# Side-chain replacements in a minibinder against a Streptomyces TetR/AcrR regulator

The target was a TetR/AcrR family transcriptional regulator from Streptomyces.

Target sequence: MATIAERGLEGLTMAGLGREVGMSSGHLLYYFRTKDELLLRTLEWSEGRLGAERSALLSQQHLPVAERLRAYVELYVPDGPRDPHWTLWLEVWNRSQNADDDARARQAAIEGAWHRDLVALLAEGISHGELRRVDPDRYATRLRALLDGFSVHVAVGIPGTGREQVLTHVRDHIEESLLATGGAAAEA

Starting minibinder: MPNLTPEEAKEFAERFRAGVLSNPELFSEFMDFLRSPDDDNDQDLTLAFVYDQLPKIRAIRAQ

Backbone model:
């Protein structure tokens, strides 16, 4: 299958097509101006779907906070190597040093939504006596760093870091640090 | 040549994103394109890539 670079080198026909597309599709240029914009808009679209799914999972107030937290973690962690959503995030992170202020703000908004929802869930569990008393913002920061690290391992395909192994690691950490009384002094 | 309305362009862009995320071969081609070197014709190449994917995106929708 020819690469995009090879098709560009076949370019007389493609340049003609590009000119016709430009003349007849001015509104498409708003969505497809550059590779960076295409990447970021695709990530935003994917995150919008995840955000709706996350909101639906977390709003099930008939379920214990621990169960909703488990669902949050399961939504966060990729299915396996080459997970499309995490592949997009890895590419966005790879480009972050060159991102302009608009792109950085858009990335921060997506990350902030995950953080805010986790903080709210932890605060709810603490106020109901379902979770050990921790600082919700600090705990969320640390848990998301752990989730990100494991998720990268799953998405890249690091041997020995499949989805189920990672979920077990994260569930054990939550049990030891938020739920178990025997571990509470060590993790304060 | 038909011109797309703003609403038609938005719908197409959303279907394009849904299509590339839902199909492993399309996603692989999408990532290959994103990772290719930049050049002076980046906008034209981006549109050409999108148009090359149109038959594949339509095939997913038509089922």
């Amino acid at each position: 299958m020819a690469t995009i670079a090879e098709r560009g080198l076949e370019g007389l026909t493609m340049a003609g097509l590009g000119r016709e597309v430009g003349m007849s599709s001015g509104h498409l240029l708003y969505y497809f101006r550059t590779k960076d914009e295409l990447l970021l808009r695709t990530l935003e679209w994917s995150e919008g779907r995840l955000g709706a799914e996350r909101s639906a999972l977390l709003s099930q107030q008939h379920l214990p906070v621990a169960e909703r937290l488990r669902a949050y973690v399961e939504l966060y962690v990729p299915d396996g190597p080459r997970d499309p959503h995490w592949t997009l995030w890895l590419e966005v992170w790879n480009r972050s040093q060159n991102a302009d202020d608009d792109a950085r703000a858009r990335q921060a908004a997506i990350e902030g939504a995950w953080h805010r929802d986790l903080v709210a869930l932890l605060a709810e569990g603490i106020s109901h006596g379902e979770l050990r008393r921790v600082d919700p913002d600090r705990y969320a920061t640390r848990l998301r760093a752990l989730l990100d690290g494991f998720s990268v391992h799953v998405a890249v395909g690091i041997p020995g870091t499949g989805r189920e192994q990672v979920l077990t690691h994260v569930r054990d950490h939550i049990e030891e640090s938020l739920l178990a009384t025997g571990g509470a002094a060590a993790e304060a | 040549m038909p011109n797309l309305t703003p609403e038609e362009a938005k719908e197409f862009a959303e279907r394009f994103r849904a299509g590339v995320l839902s199909n492993p071969e399309l996603f692989s081609e999408f990532m290959d394109f994103l990772r290719s070197p930049d050049d002076d014709n980046d906008q034209d190449l981006t549109l050409a890539f999108v148009y090359d994917q149109l038959p594949k995106i339509r095939a997913i929708r038509a089922q």

All structures and effects on binding described here were computed, and none was measured.

1. F33L ranked worse than the starting design, which remained the incumbent. In the binder's second helix, F33 had rested against target K35 and L38. With leucine there, the complex could not be modelled reliably. The broad ring may have covered the hydrocarbon parts of these side chains in a way that leucine could not.

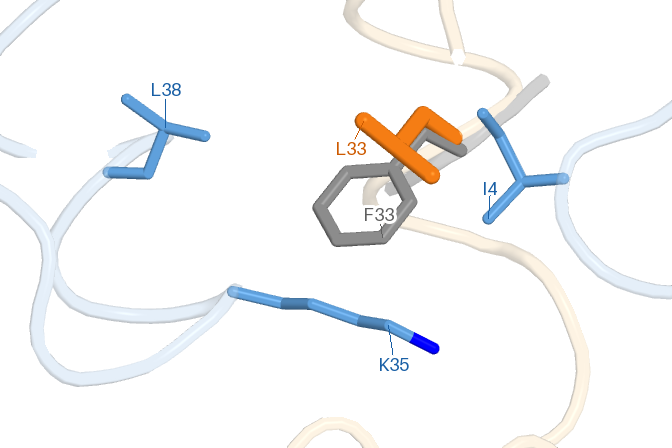
F33L overlaid on the earlier pose near target I4, K35 and L38, with the old side chain gray, the new one orange and target residues blue. The close-ups each come from a single predicted structure, whose polar contacts are dashed; some don't hold up in repeat predictions, and the text doesn't count them.

2. Y51F also ranked worse. Tyrosine in the third helix had met target L17 and V21, whereas phenylalanine met target V21, M23 and L28 in a displaced pose. Binder F12 lost target L28, and binder R17 came close to the similarly charged target R49. Removing the hydroxyl may have drawn the ring toward a more nonpolar site at the expense of the fit elsewhere.

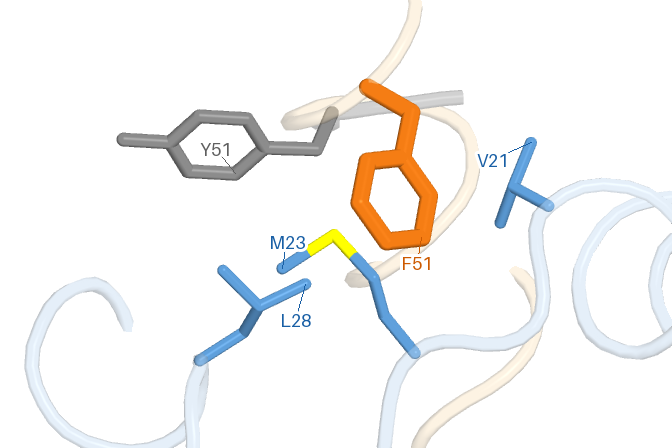
Y51F near target V21, M23 and L28, with the old binder overlaid on the new pose.

3. With F16M, the design ranked below the incumbent. Methionine kept this first-helix position in contact with target F32, but the binder moved, and its R17, Q43 and L47 lost target W45, R33 and L29, respectively. A rigid ring probably braced against target F32 better than a flexible chain did.

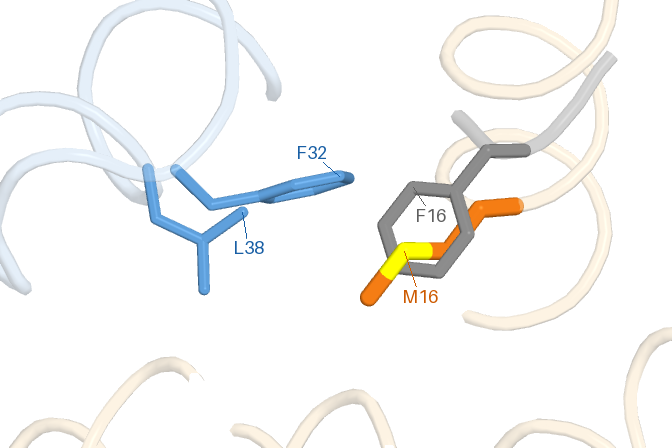
F16M beside target F32 and L38.

4. F30L ranked better and became the incumbent. Phenylalanine in the second helix had touched target L38 and T42, and leucine retained only L38. Meanwhile, binder L21 reached target L88, and binder P2 and L4 formed backbone hydrogen bonds to target S25, with L4 giving up its bond to target H27. The smaller side chain may have let its neighbors settle more favorably.

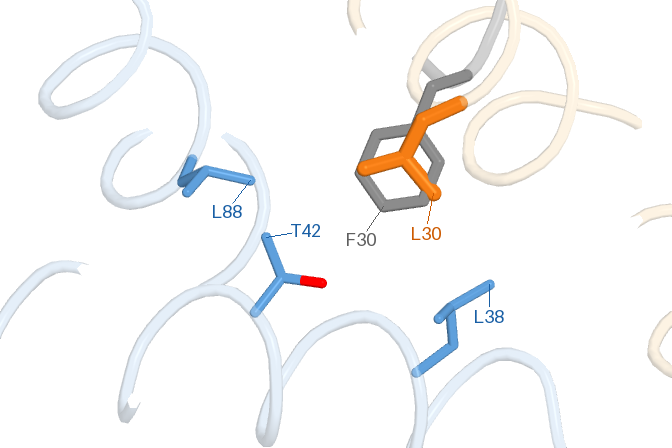
F30L with target L38, T42 and L88.

5. P6R+R17M ranked better again, and both replacements were carried forward. In the first helix, R6 kept proline's contact with target H27 and added a backbone hydrogen bond to it. Binder R17 had touched only target W45, while M17 lay against target R41, T42 and W45. An uncharged, flexible chain plausibly suited a site between an indole ring and an arginine. The binder's N-terminus also traded its bonds to target S25 for one to target H27. Neither replacement was tested alone, so the credit could not be divided.

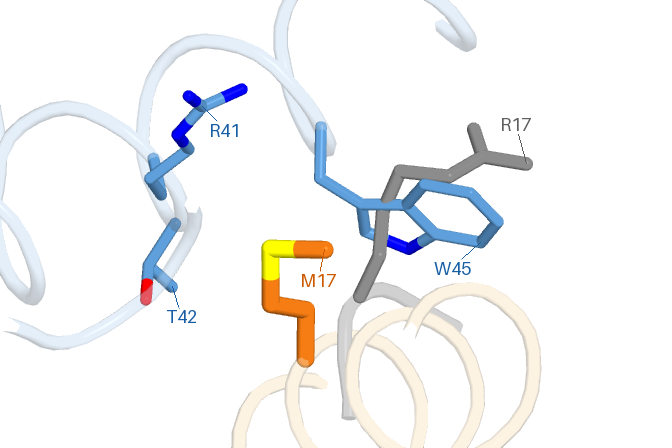
R17M near target R41, T42 and W45, with the old binder overlaid on the new pose.

6. N3K+S22A produced a better-ranked design, which took over as the incumbent. In the N-terminal loop, N3 had grazed target S24 and S25, and K3 grazed only S24. Binder position 22 had no lasting contact before or after, and binder L4 and R6 lost their backbone bonds to target H27. The contacts did not explain the gain, although alanine's preference for helices may have steadied the first helix.

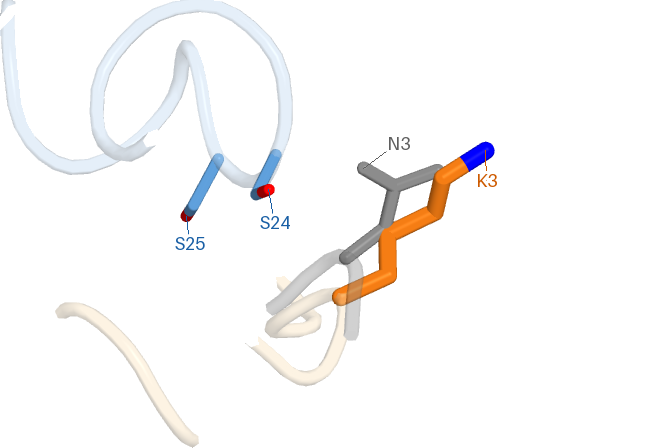
N3K beside target S24 and S25.

7. R6P+L34F+R35Q+T46S ranked far worse, and no dependable pose emerged. In the incumbent, binder L34 had fitted against target K35, L38 and L39, with a backbone hydrogen bond to target R95, and binder R35 had formed a salt bridge with target E91. Binder R6 had touched target H27, and binder T46 had met target F32, T34 and L38. Crowding by phenylalanine, loss of the charge pair and a smaller side chain at 46 were all possible causes.

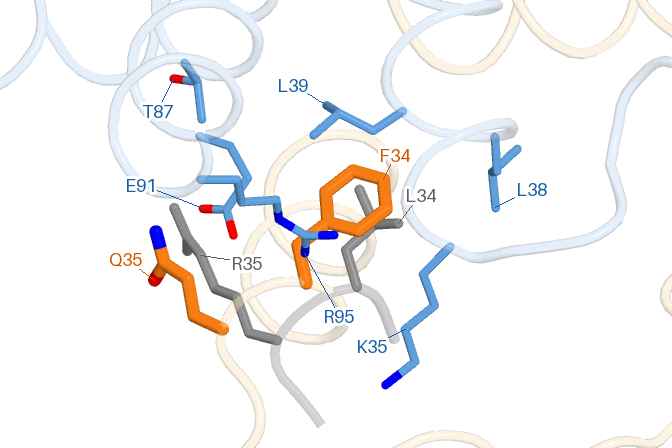
L34F and R35Q overlaid on the earlier pose among target K35, L38, L39, T87, E91 and R95.

8. T5S+L21A ranked worse. Binder position 5, in the N-terminal loop, only brushed target H27 with either side chain. In the first helix, L21 had spanned target T42, W45 and S46, but alanine reached only W45. The lost nonpolar coverage was the likelier cause, though it was not isolated.

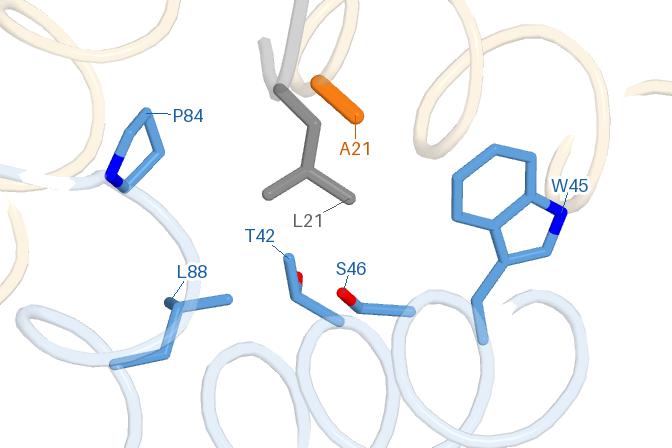
L21A with target T42, W45, S46, P84 and L88.

9. A13F+L21F+F27Y+D38E ranked far below the incumbent. Binder F13 added target R41 and W45 to alanine's contacts with target Y31 and F32, and binder F21 kept leucine's partners. In the second helix, Y27 hydrogen-bonded to the backbone of target P84 but gave up the contacts F27 had made with target T87 and L88. Binder E38, in a loop, added a salt bridge to target K35. The pose moved, and binder F16 and M17 lost target L38 and R41, respectively. The extra bulk may have disturbed a close fit by more than the new bonds could repay.

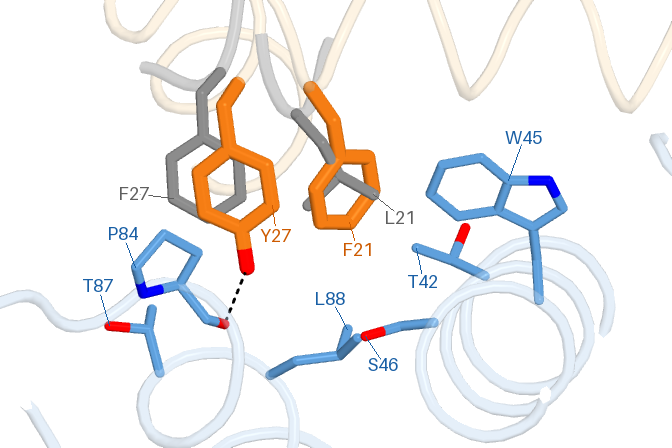
L21F and F27Y near target T42, W45, S46, P84, T87 and L88, with the old binder overlaid on the new pose.

10. L45R ranked worse. Leucine in the third helix had made no consistent contact with the target, whereas arginine placed a positive charge near target K35. Binder D38 gained a salt bridge to that lysine, but binder D44, A48 and V50 lost target G18, L17 and L38, respectively. Repulsion may have unsettled this helix.

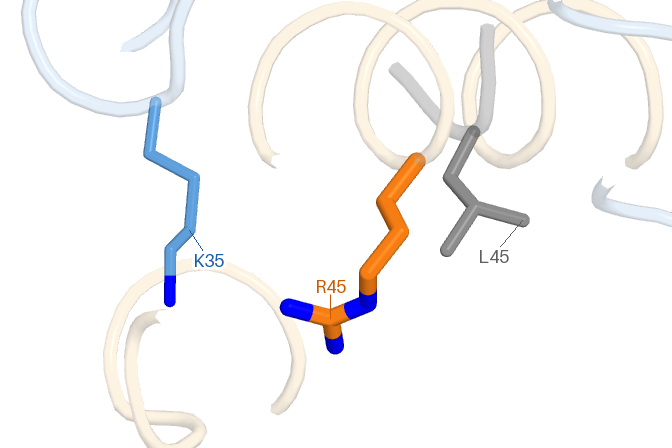
L45R beside target K35.

11. The A48T design ranked below the incumbent. Alanine in the third helix had sat against target M14 and L17, and threonine held neither. As the binder moved, its D44 and V50 again lost target G18 and L38. A branched, polar side chain probably fitted this nonpolar spot poorly and was less favorable in a helix.

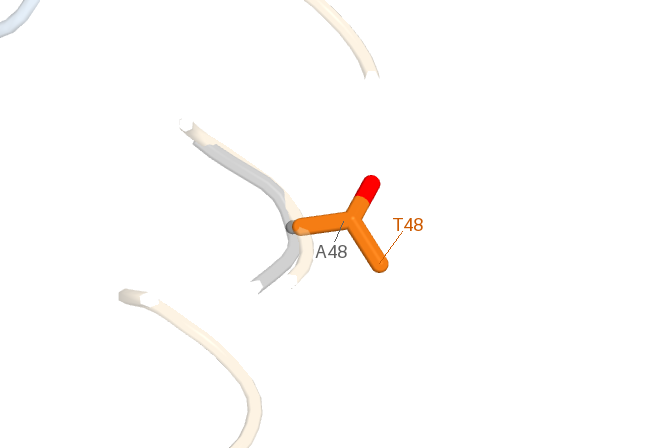
A48T, with the old binder overlaid on the new pose and no target residue near enough to be drawn.

12. A9P likewise ranked worse. Alanine in the first helix had touched target H27 and L28, while proline touched target M23 and H27. In the altered pose, binder L4 lost target S25 and L28, although new contacts formed elsewhere. Proline lacks the amide hydrogen used in helical bonding and may have distorted this end of the helix.

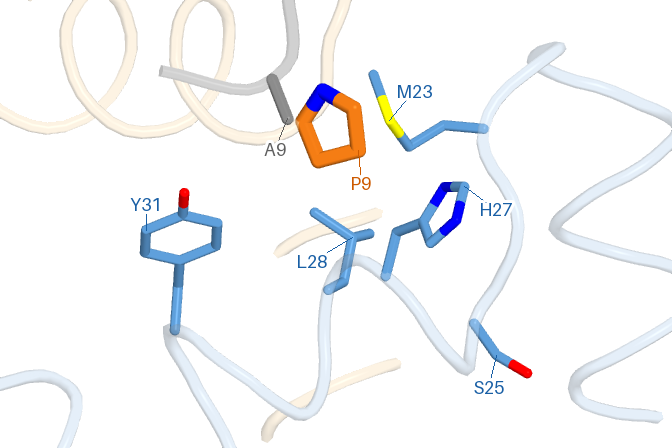
A9P among target M23, S25, H27, L28 and Y31.

13. L4A+E14K+D38E+N41S ranked far worse. Shortening L4 in the N-terminal loop removed its contacts with target S25 and L28, and binder S41 only skimmed target T34, against which N41 had rested. Binder K14 met target W45 more fully than E14 had, and binder E38 kept the backbone bond to target K35. The binder moved, and its A9 also lost target L28. Weaker anchoring of the N-terminus was one plausible contributor.

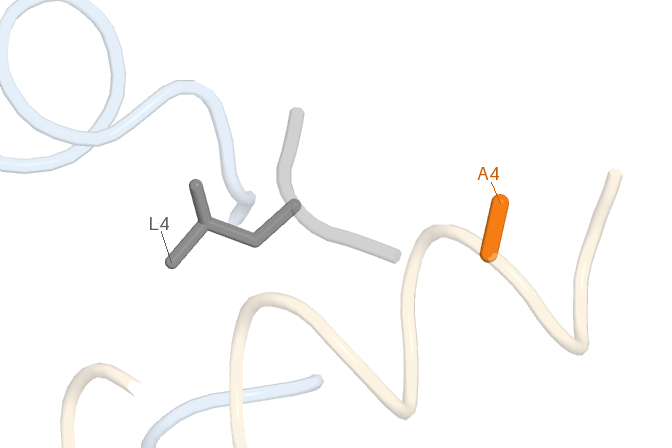
L4A, with the old binder overlaid on the new pose and no target residue within drawing range.

14. With M31I+A48E, the design ranked far worse and adopted a different pose. In the second helix, M31 had met target T87 and E91, whereas isoleucine met T87 and L88. Binder E48 kept target M14 but lost target L17. A charge beside that nonpolar patch, branching at position 31, or both could have displaced the binder.

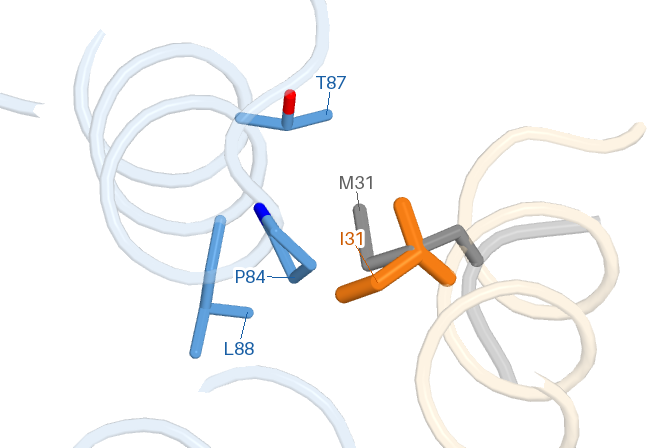
M31I near target P84, T87 and L88, with the old binder overlaid on the new pose.

15. A9V+S36P+Q43M+L47K ranked far worse, leaving the binder's placement unresolved. Binder A9 had touched target H27 and L28, and S36, in the loop after the second helix, had hydrogen-bonded to target K35. In the third helix, Q43 had met target L29 and R33, and L47 had lain against target V21, L28 and L29. Lysine on that nonpolar surface and the loss of the serine hydroxyl were both likely liabilities, but neither was tested separately.

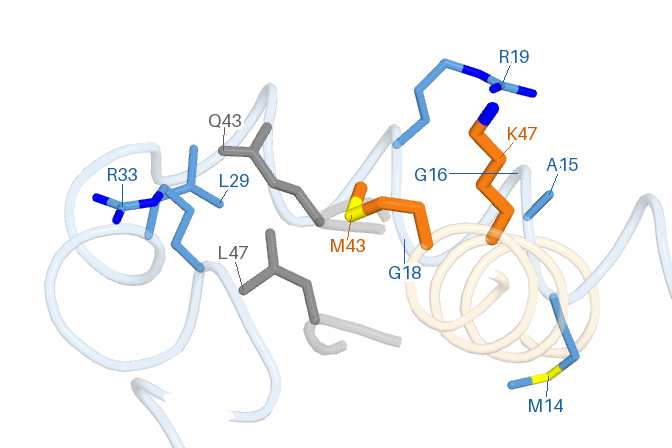
L47K and Q43M overlaid on the earlier pose near target M14, A15, G16, G18, R19, L29 and R33.

16. D40P+D44E+T46I+P55D ranked better and replaced the incumbent. Binder D40, in the loop, had bonded to target K35 but also lay near the negatively charged target D36; proline engaged neither. Binder E44 gave up D44's contact with target G18 and salt bridge to target R19, and binder position 55 stayed clear of the target. Binder I46 kept target F32 and T34 and exchanged L38 for K35. In the adjusted pose, binder D42 formed a salt bridge with target K35, and binder L4 and R6 regained their backbone bonds to target H27. Relief of repulsion, a stiffer loop and a more nonpolar side chain at 46 may each have helped.

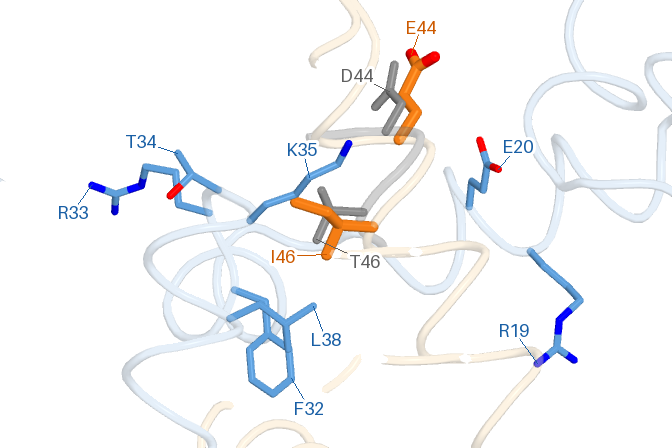
T46I and D44E with target R19, E20, F32, R33, T34, K35 and L38.

Design 16 was the best overall. It ranked far better than the start and had a confidently predicted interface, carrying N3K+P6R+R17M+S22A+F30L+D40P+D44E+T46I+P55D.

Final sequence: MPKLTREEAKEFAERFMAGVLANPELFSELMDFLRSPDDPNDQELILAFVYDQLDKIRAIRAQ

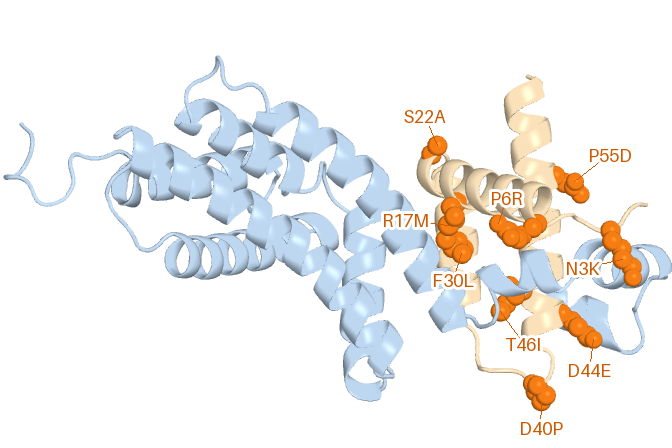
The final complex, with the target pale blue, the binder pale orange and side chains that differ from the start shown as orange spheres.

The predictions favored a largely nonpolar binder face over target L28, L29, F32, L38, T42 and W45. Single replacements supported phenylalanine at binder 16 against target F32, phenylalanine at 33 against target K35 and L38, tyrosine at 51, alanine at 9 and 48, and the smaller leucine at 30. Evidence from combined replacements was less direct. It pointed to methionine at binder 17 and leucine at 21 around target T42 and W45, phenylalanine at 27 and methionine at 31 by target T87, and aliphatic side chains at 4, 34, 46 and 47. The favored polar links joined binder R35 to target E91, and binder S36 and D42 to target K35.

The predictions disfavored a positive charge at binder 45 near target K35, proline at 9 and threonine at 48. Less certainly, they argued against charges at binder 47 and 48 and against enlarging several interface side chains at once. Added hydrogen bonds or salt bridges were a poor guide by themselves, since they appeared in both better- and worse-ranked designs.